Mutating a minibinder against a Cohnella Lrp/AsnC family regulator

The target was the leucine-responsive regulatory protein from Cohnella, an Lrp/AsnC family transcriptional regulator.

Target sequence: MVNQAIDDIDLRILNALLNNALLSNKEIGETVHLTGQAVGARVRKLQDLGVIEGYTLRWNPELIGLHVHAFLIVFMNANHTHQAFLEFVRSTEAVTEVHRVGGEGCYWLRVRISTVAALNKLLEDVLKFGNYKLSISIEKVK

Starting binder sequence: DKLSADDGSAAGVTEVERSIKDGKTYLKVTFKDGTELEYSEEDDAFKKAQPQSVKANGKDLTVKAYKTEDSYVIQFYDKNTKQLLELYGFRR

All structures and outcomes here are predictions from a structural model, and none was measured.

1. The first trial applied L84Y/E86L to the starting binder, the initial reference. Binder loop residue Leu84 rested on the target's Val116 and Ile136, while Glu86, in strand 8, grazed its Leu134 and Ser135. The variant showed no change in predicted affinity, and the reference stayed. Tyr84 kept both contacts and Leu86 lay against target Ser135, suggesting room for a ring at 84 and little need for an acid at 86.

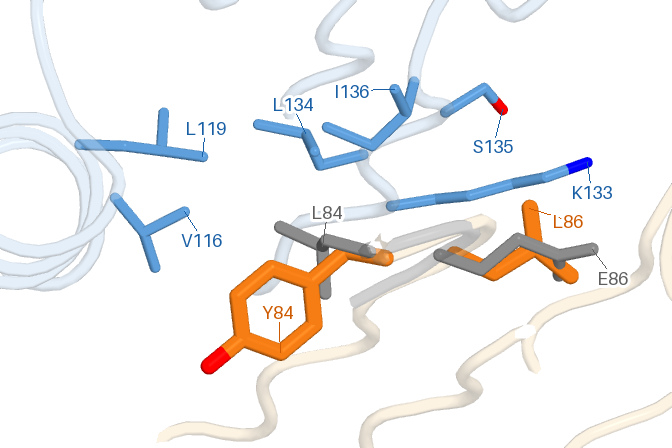
L84Y/E86L near target Val116, Ser135 and Ile136, with old side chains gray, new ones orange and target residues blue. Dashes in these pictures mark polar contacts in a single prediction; some don't hold up in repeat predictions, and the text doesn't count them.

2. L84M changed only the leucine lying on the target's Val116 and Ile136. Relative to the reference, modelled binding persisted unchanged, and the mutation was not kept. Methionine reached the same two residues, so this nonpolar patch seemed to accept several large hydrophobic shapes.

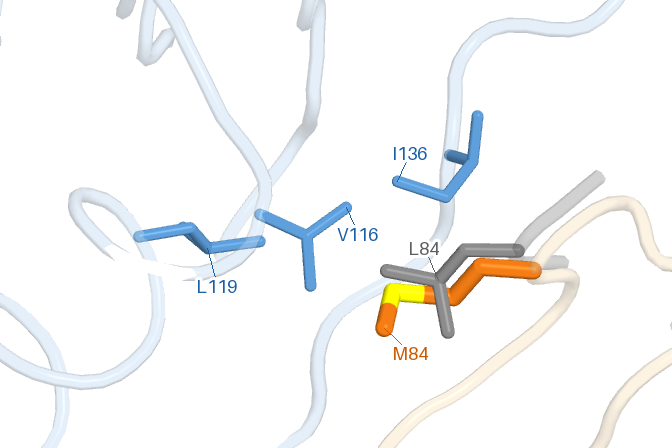
L84M beside target Val116, Leu119 and Ile136.

3. L87I/G89L altered strand 8, where Leu87 and Gly89 formed backbone hydrogen bonds with the target's Leu134 and Tyr132, respectively. Leu87 also packed against that leucine. In silico, this looked like a downgrade and was dropped. No reliable binding pose emerged. Adding a side chain at 89 may have crowded the paired strands, though the isoleucine could also have contributed.

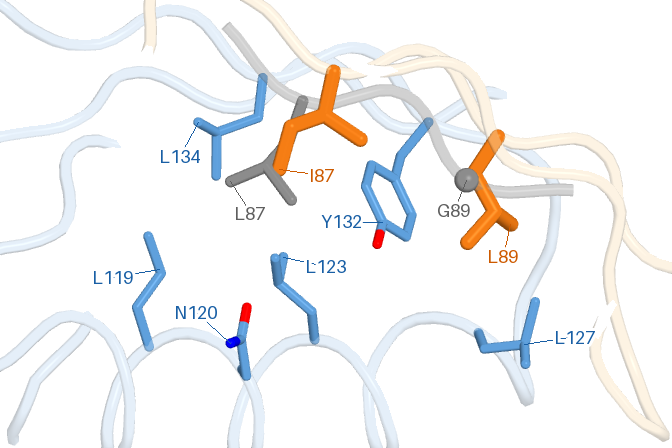
L87I/G89L among target Leu123, Leu127, Tyr132 and Leu134.

4. A10V/L85A changed two binder residues near the target's Ile138: loop residue Ala10 brushed it, and Leu85 leaned on it while pairing backbones with target Ile136. The variant lost predicted affinity and was discarded. Its placement was uncertain. Alanine may have removed useful hydrophobic bulk, or valine may have fitted the loop poorly.

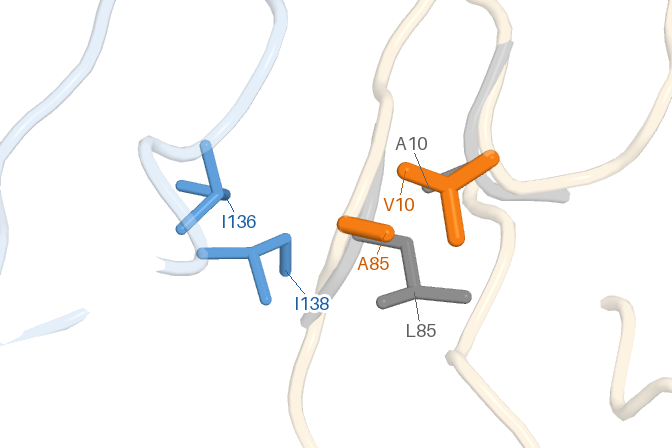
L85A/A10V near target Ile136 and Ile138.

5. A10Q lengthened the loop residue that just reached the target's Ile138. Computed binding held level, so the reference stood. Gln10 made fuller contact with that isoleucine, but a polar amide probably had little to gain from a hydrocarbon side chain.

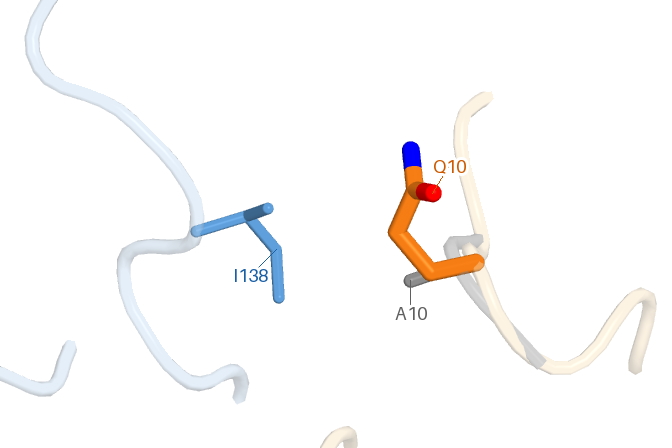
A10Q beside target Ile138.

6. Y88N removed the strand 8 ring that lay along the target's Lys133. The model made this a wash, and it was set aside. Asn88 only skimmed target Tyr132 and Lys133, but binder Glu86 gained a salt bridge to that lysine, and binder Ser4 a backbone hydrogen bond to target Glu104. These may have offset the lost packing.

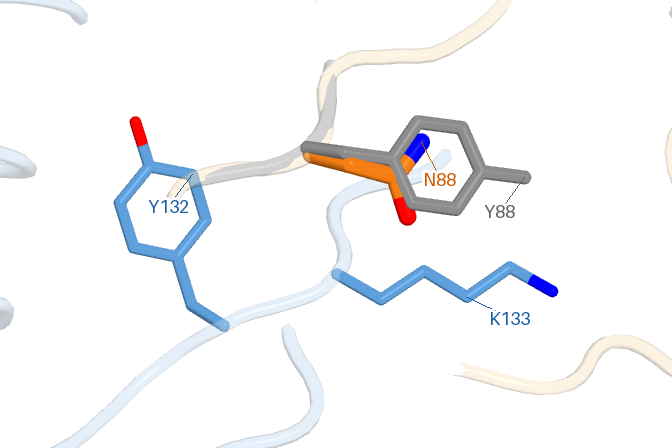
Y88N beside target Tyr132 and Lys133.

7. D6S/N57D changed two binder loops. Asp6 lightly touched the target's Lys133, and Asn57 had no lasting target contact. Predicted affinity did not change, and neither mutation was kept. Neither new residue engaged the target, suggesting that the acid at 6 had contributed little.

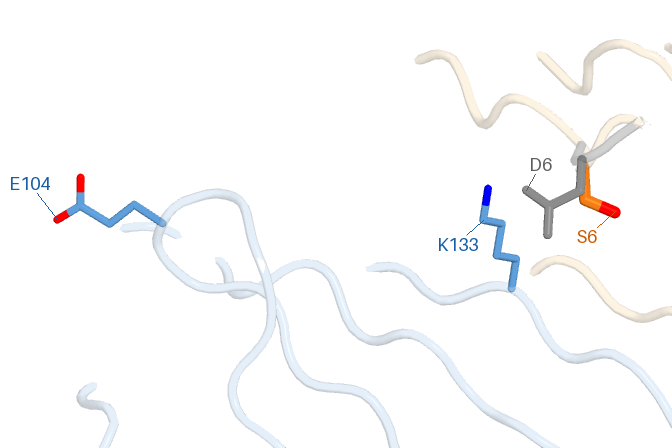
D6S near target Glu104 and Lys133.

8. L87V shortened the strand 8 residue that packed and hydrogen-bonded with the target's Leu134. Modelled binding improved, and the variant became the reference. Val87 kept both interactions and added packing against target Leu123 and Tyr132. Valine branches close to the backbone and favors strands, and its compact shape probably let the surfaces nest more closely.

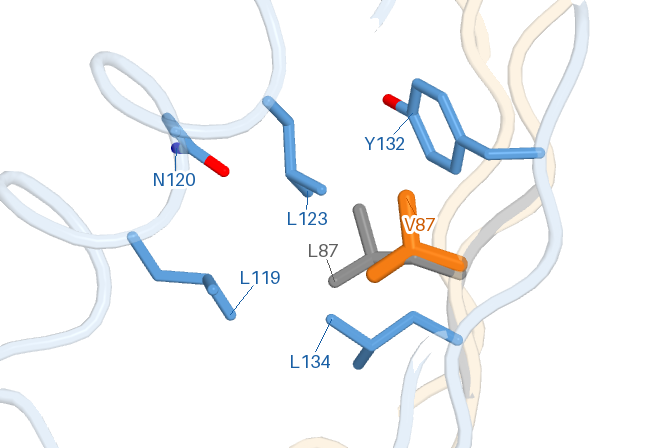
L87V among target Leu123, Tyr132 and Leu134.

9. K2R/K24V replaced lysines in binder strands 1 and 3, neither in steady contact with the target. In silico, the pair looked neutral and was left behind. The new residues also stayed clear of the target, which likely explained the lack of effect.

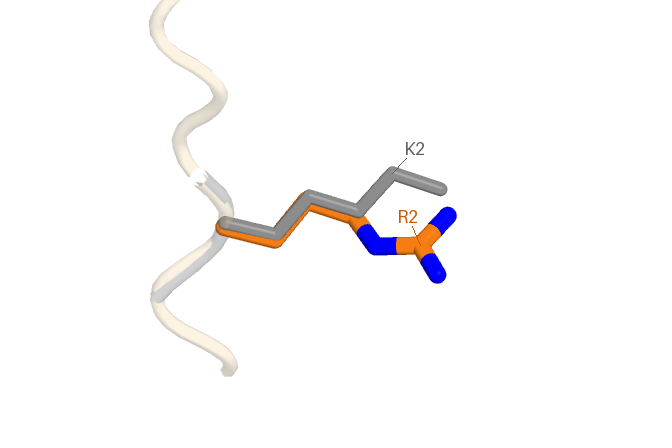
K2R, with no target residue close enough to draw.

10. L3K put a charge in strand 1, where Leu3 packed against the target's Phe75 and Asn131. The variant showed no shift in predicted affinity and was not adopted. Lys3 made no lasting contact, and the hydrogen bonds from binder Asp1 to target Asn131 and binder Ser4 to target Lys133 vanished. The binder's N-terminus therefore seemed a minor contributor.

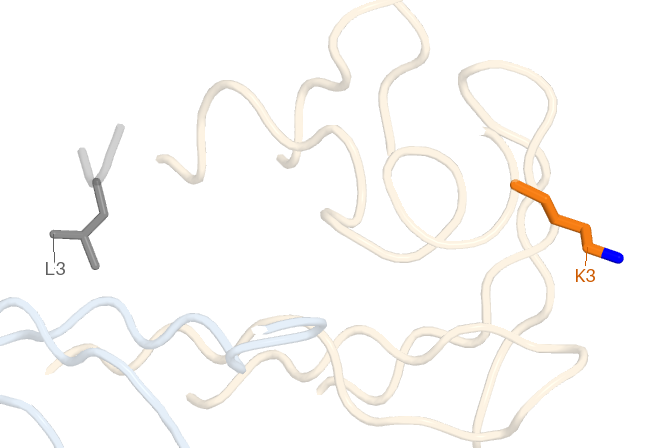
L3K, with the old binder laid onto the new pose and no target residue close enough to draw.

11. S4E/S71G changed Ser4 in strand 1, whose backbone bonded to the target's Lys133, and Ser71 in strand 7, which sat against the target's helical Leu127. Computed binding improved greatly, and both mutations joined L87V in the reference. Glu4 kept the backbone bond. Gly71 only grazed target Leu127, which binder Asp70 now packed against, while binder Phe90 lost contact with target Asn131. Glycine may have let the helix settle closer, but neither mutation was tested alone.

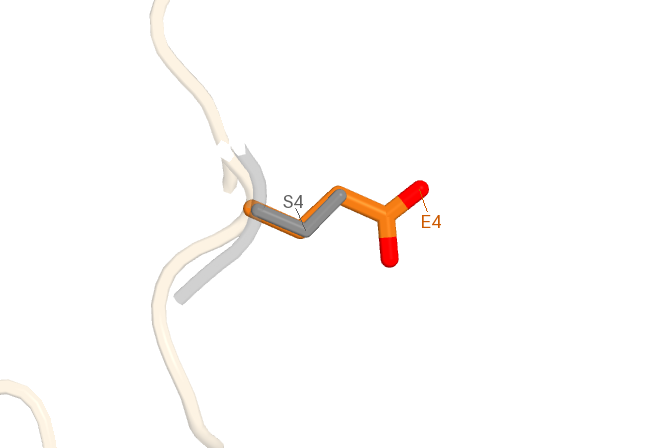
S4E, with no target residue close enough to draw.

12. E4L/Y88F altered two binder neighbors of the target's Lys133: Glu4 bonded to it through the backbone, and Tyr88 lay against it. The model called this a wash, leaving the reference in place. Both contacts survived, suggesting that neither the charge at 4 nor the hydroxyl at 88 was essential. This hinted that glycine had mattered more in trial 11.

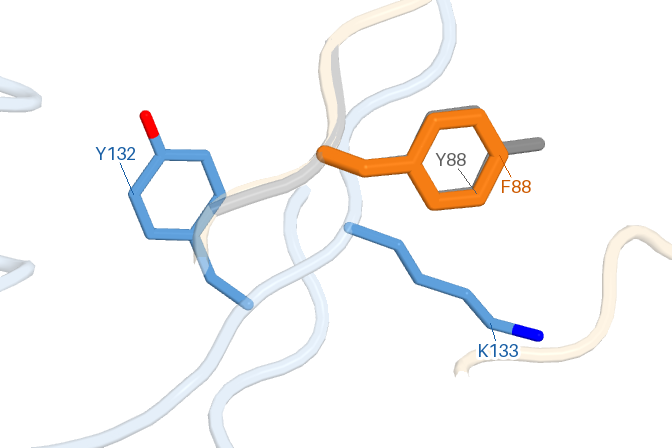
Y88F beside target Tyr132 and Lys133.

13. G71R/E86K introduced two positive charges. Binder Gly71 had skimmed the target's Leu127, and Glu86 its Leu134 and Ser135. The variant suffered a large loss in predicted affinity and was rejected. The model could not place it reliably. Arginine may have collided with the helix, and lysine may have been repelled by target Lys133.

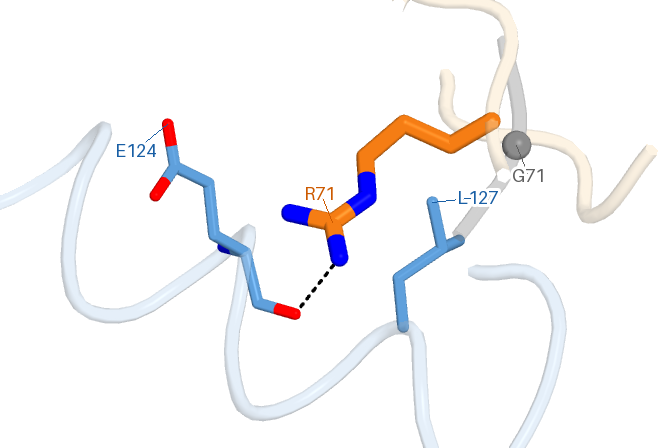
G71R near target Glu124 and Leu127.

14. V73R/G89Y enlarged Val73 in strand 7, which brushed the target's Leu127 and Tyr132, and Gly89, which paired with that tyrosine's backbone. Modelled binding deteriorated sharply, so the reference stayed. No dependable pose was found. Either bulky side chain could have overfilled this largely nonpolar region, where a charge would also be costly to bury.

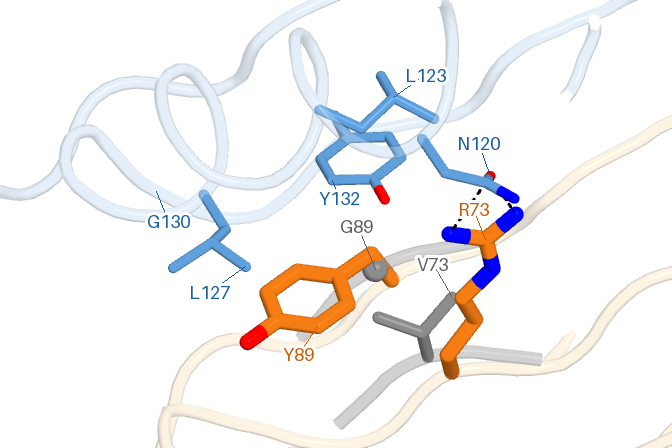
V73R/G89Y near target Leu123, Leu127 and Tyr132.

15. Q75F/G89E replaced binder Gln75, which hydrogen-bonded from strand 7 to the target's Asn120, and Gly89, the backbone partner of target Tyr132. In silico, this looked like a major downgrade and was dropped. The binding pose was doubtful. Phenylalanine could not supply the amide's hydrogen bond, and glutamate may not have fitted at 89.

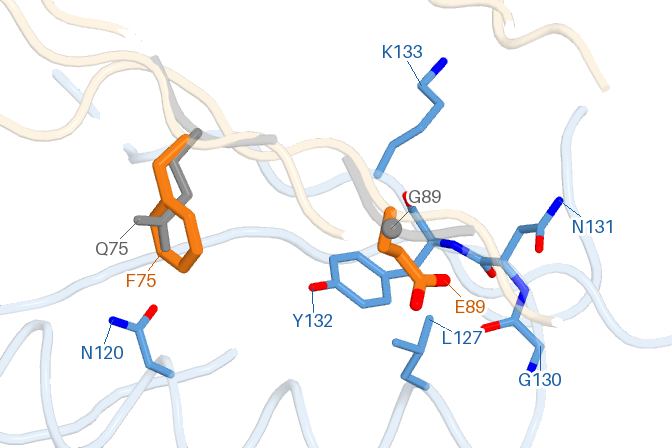
Q75F/G89E near target Asn120, Leu127 and Tyr132, with the variant laid onto the earlier design's pose.

16. L85F enlarged a strand 8 residue whose steady contact in this reference was a backbone bond to the target's Ile136. Predicted affinity was unchanged, and leucine stayed. Phe85 kept the bond and reached target Ile138, again suggesting that extra contact with this loop residue was worth little.

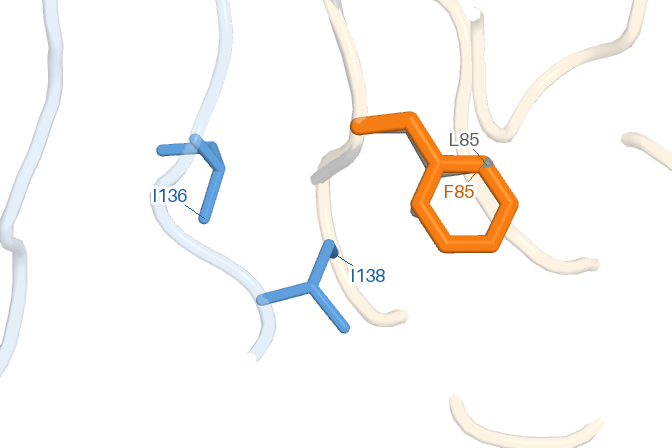
L85F beside target Ile136 and Ile138.

17. R18M/G89D changed Arg18 in strand 2, which just reached the target's Asn131, and Gly89, bonded to the backbone of target Tyr132. Computed binding deteriorated steeply, and the pair was discarded. No convincing pose emerged. Every replacement of Gly89 had now done this, pointing to a site with no room for a side chain, although each came with a second mutation.

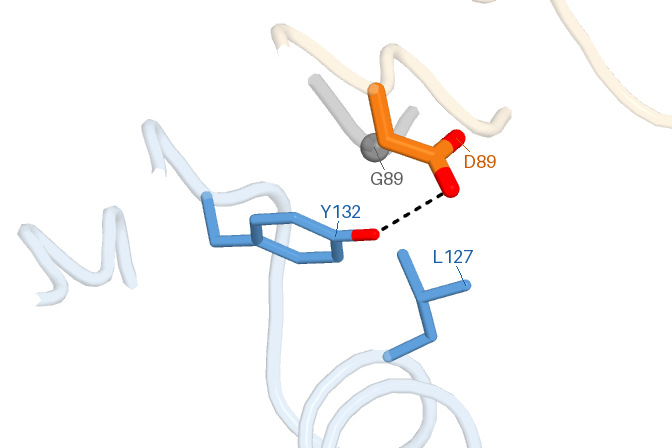
G89D near target Leu127 and Tyr132.

18. L84V/Y88E replaced binder Leu84, on the target's Val116 and Ile136, and Tyr88, on its Lys133. The model showed a severe downgrade, and the reference stood. Val84 lost target Ile136, Glu88 still lay against the lysine, and binder Arg91 gained a hydrogen bond to the backbone of target Leu127. Valine may have been too short for a patch that tyrosine and methionine had spanned, but the contacts did not fully explain so large a drop.

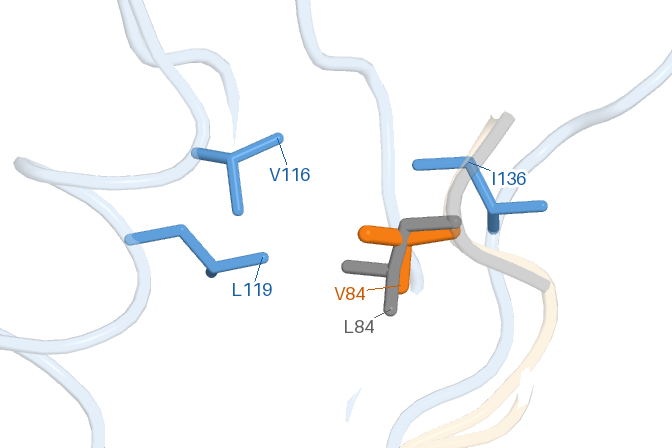
L84V beside target Val116, Leu119 and Ile136.

19. D1S/E86R replaced binder Asp1, hydrogen-bonded to the target's Asn131, and Glu86, which grazed its Leu134 and Ser135. The variant lost predicted affinity and was not kept. Arg86 bonded to target Ser135, but binder residues 1, 3 and 4 lost their contacts. Similar losses had been tolerated in trial 10, so a positive charge near target Lys133 was the likelier cause, consistent with trial 13.

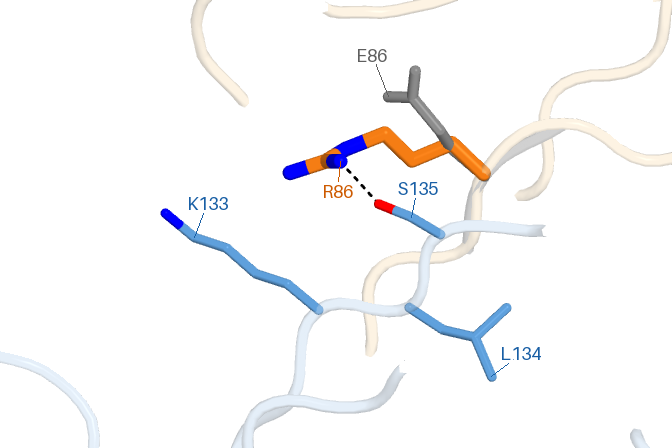
E86R beside target Lys133, Leu134 and Ser135.

The best design carried S4E/S71G/L87V. It was predicted to bind far better than the starting binder, with a confidently modelled interface.

Final binder sequence: DKLEADDGSAAGVTEVERSIKDGKTYLKVTFKDGTELEYSEEDDAFKKAQPQSVKANGKDLTVKAYKTEDGYVIQFYDKNTKQLLEVYGFRR

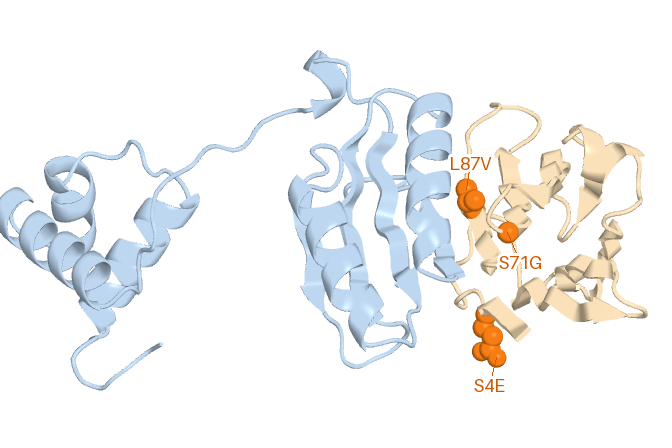
The final complex, with the target pale blue, the binder pale orange and side chains that differ from the start as orange spheres.

The predictions favored a binder that paired with the target's strand, through backbone bonds from binder positions 85, 87 and 89 to target Ile136, Leu134 and Tyr132. Compact valine suited 87, against target Leu123, Tyr132 and Leu134, and was the only mutation to give a predicted gain alone. Glycine appeared best at 89 and at 71, beside target Leu127, though that evidence came from paired mutations.

Around this core, the model favored a large hydrophobic residue at binder position 84, spanning target Val116 and Ile136, and accepted leucine or phenylalanine at 85 and tyrosine, phenylalanine or asparagine at 88. The best design also retained Gln75 bonded to target Asn120, with binder Asp70 and Arg91 against target Leu127 and Lys128. Binder positions 3, 4 and 6 seemed permissive. The changes to avoid, as far as paired mutations could show, were any side chain at 89, arginine at 71 or 73, a positive charge at 86, and shortening 84 or 85.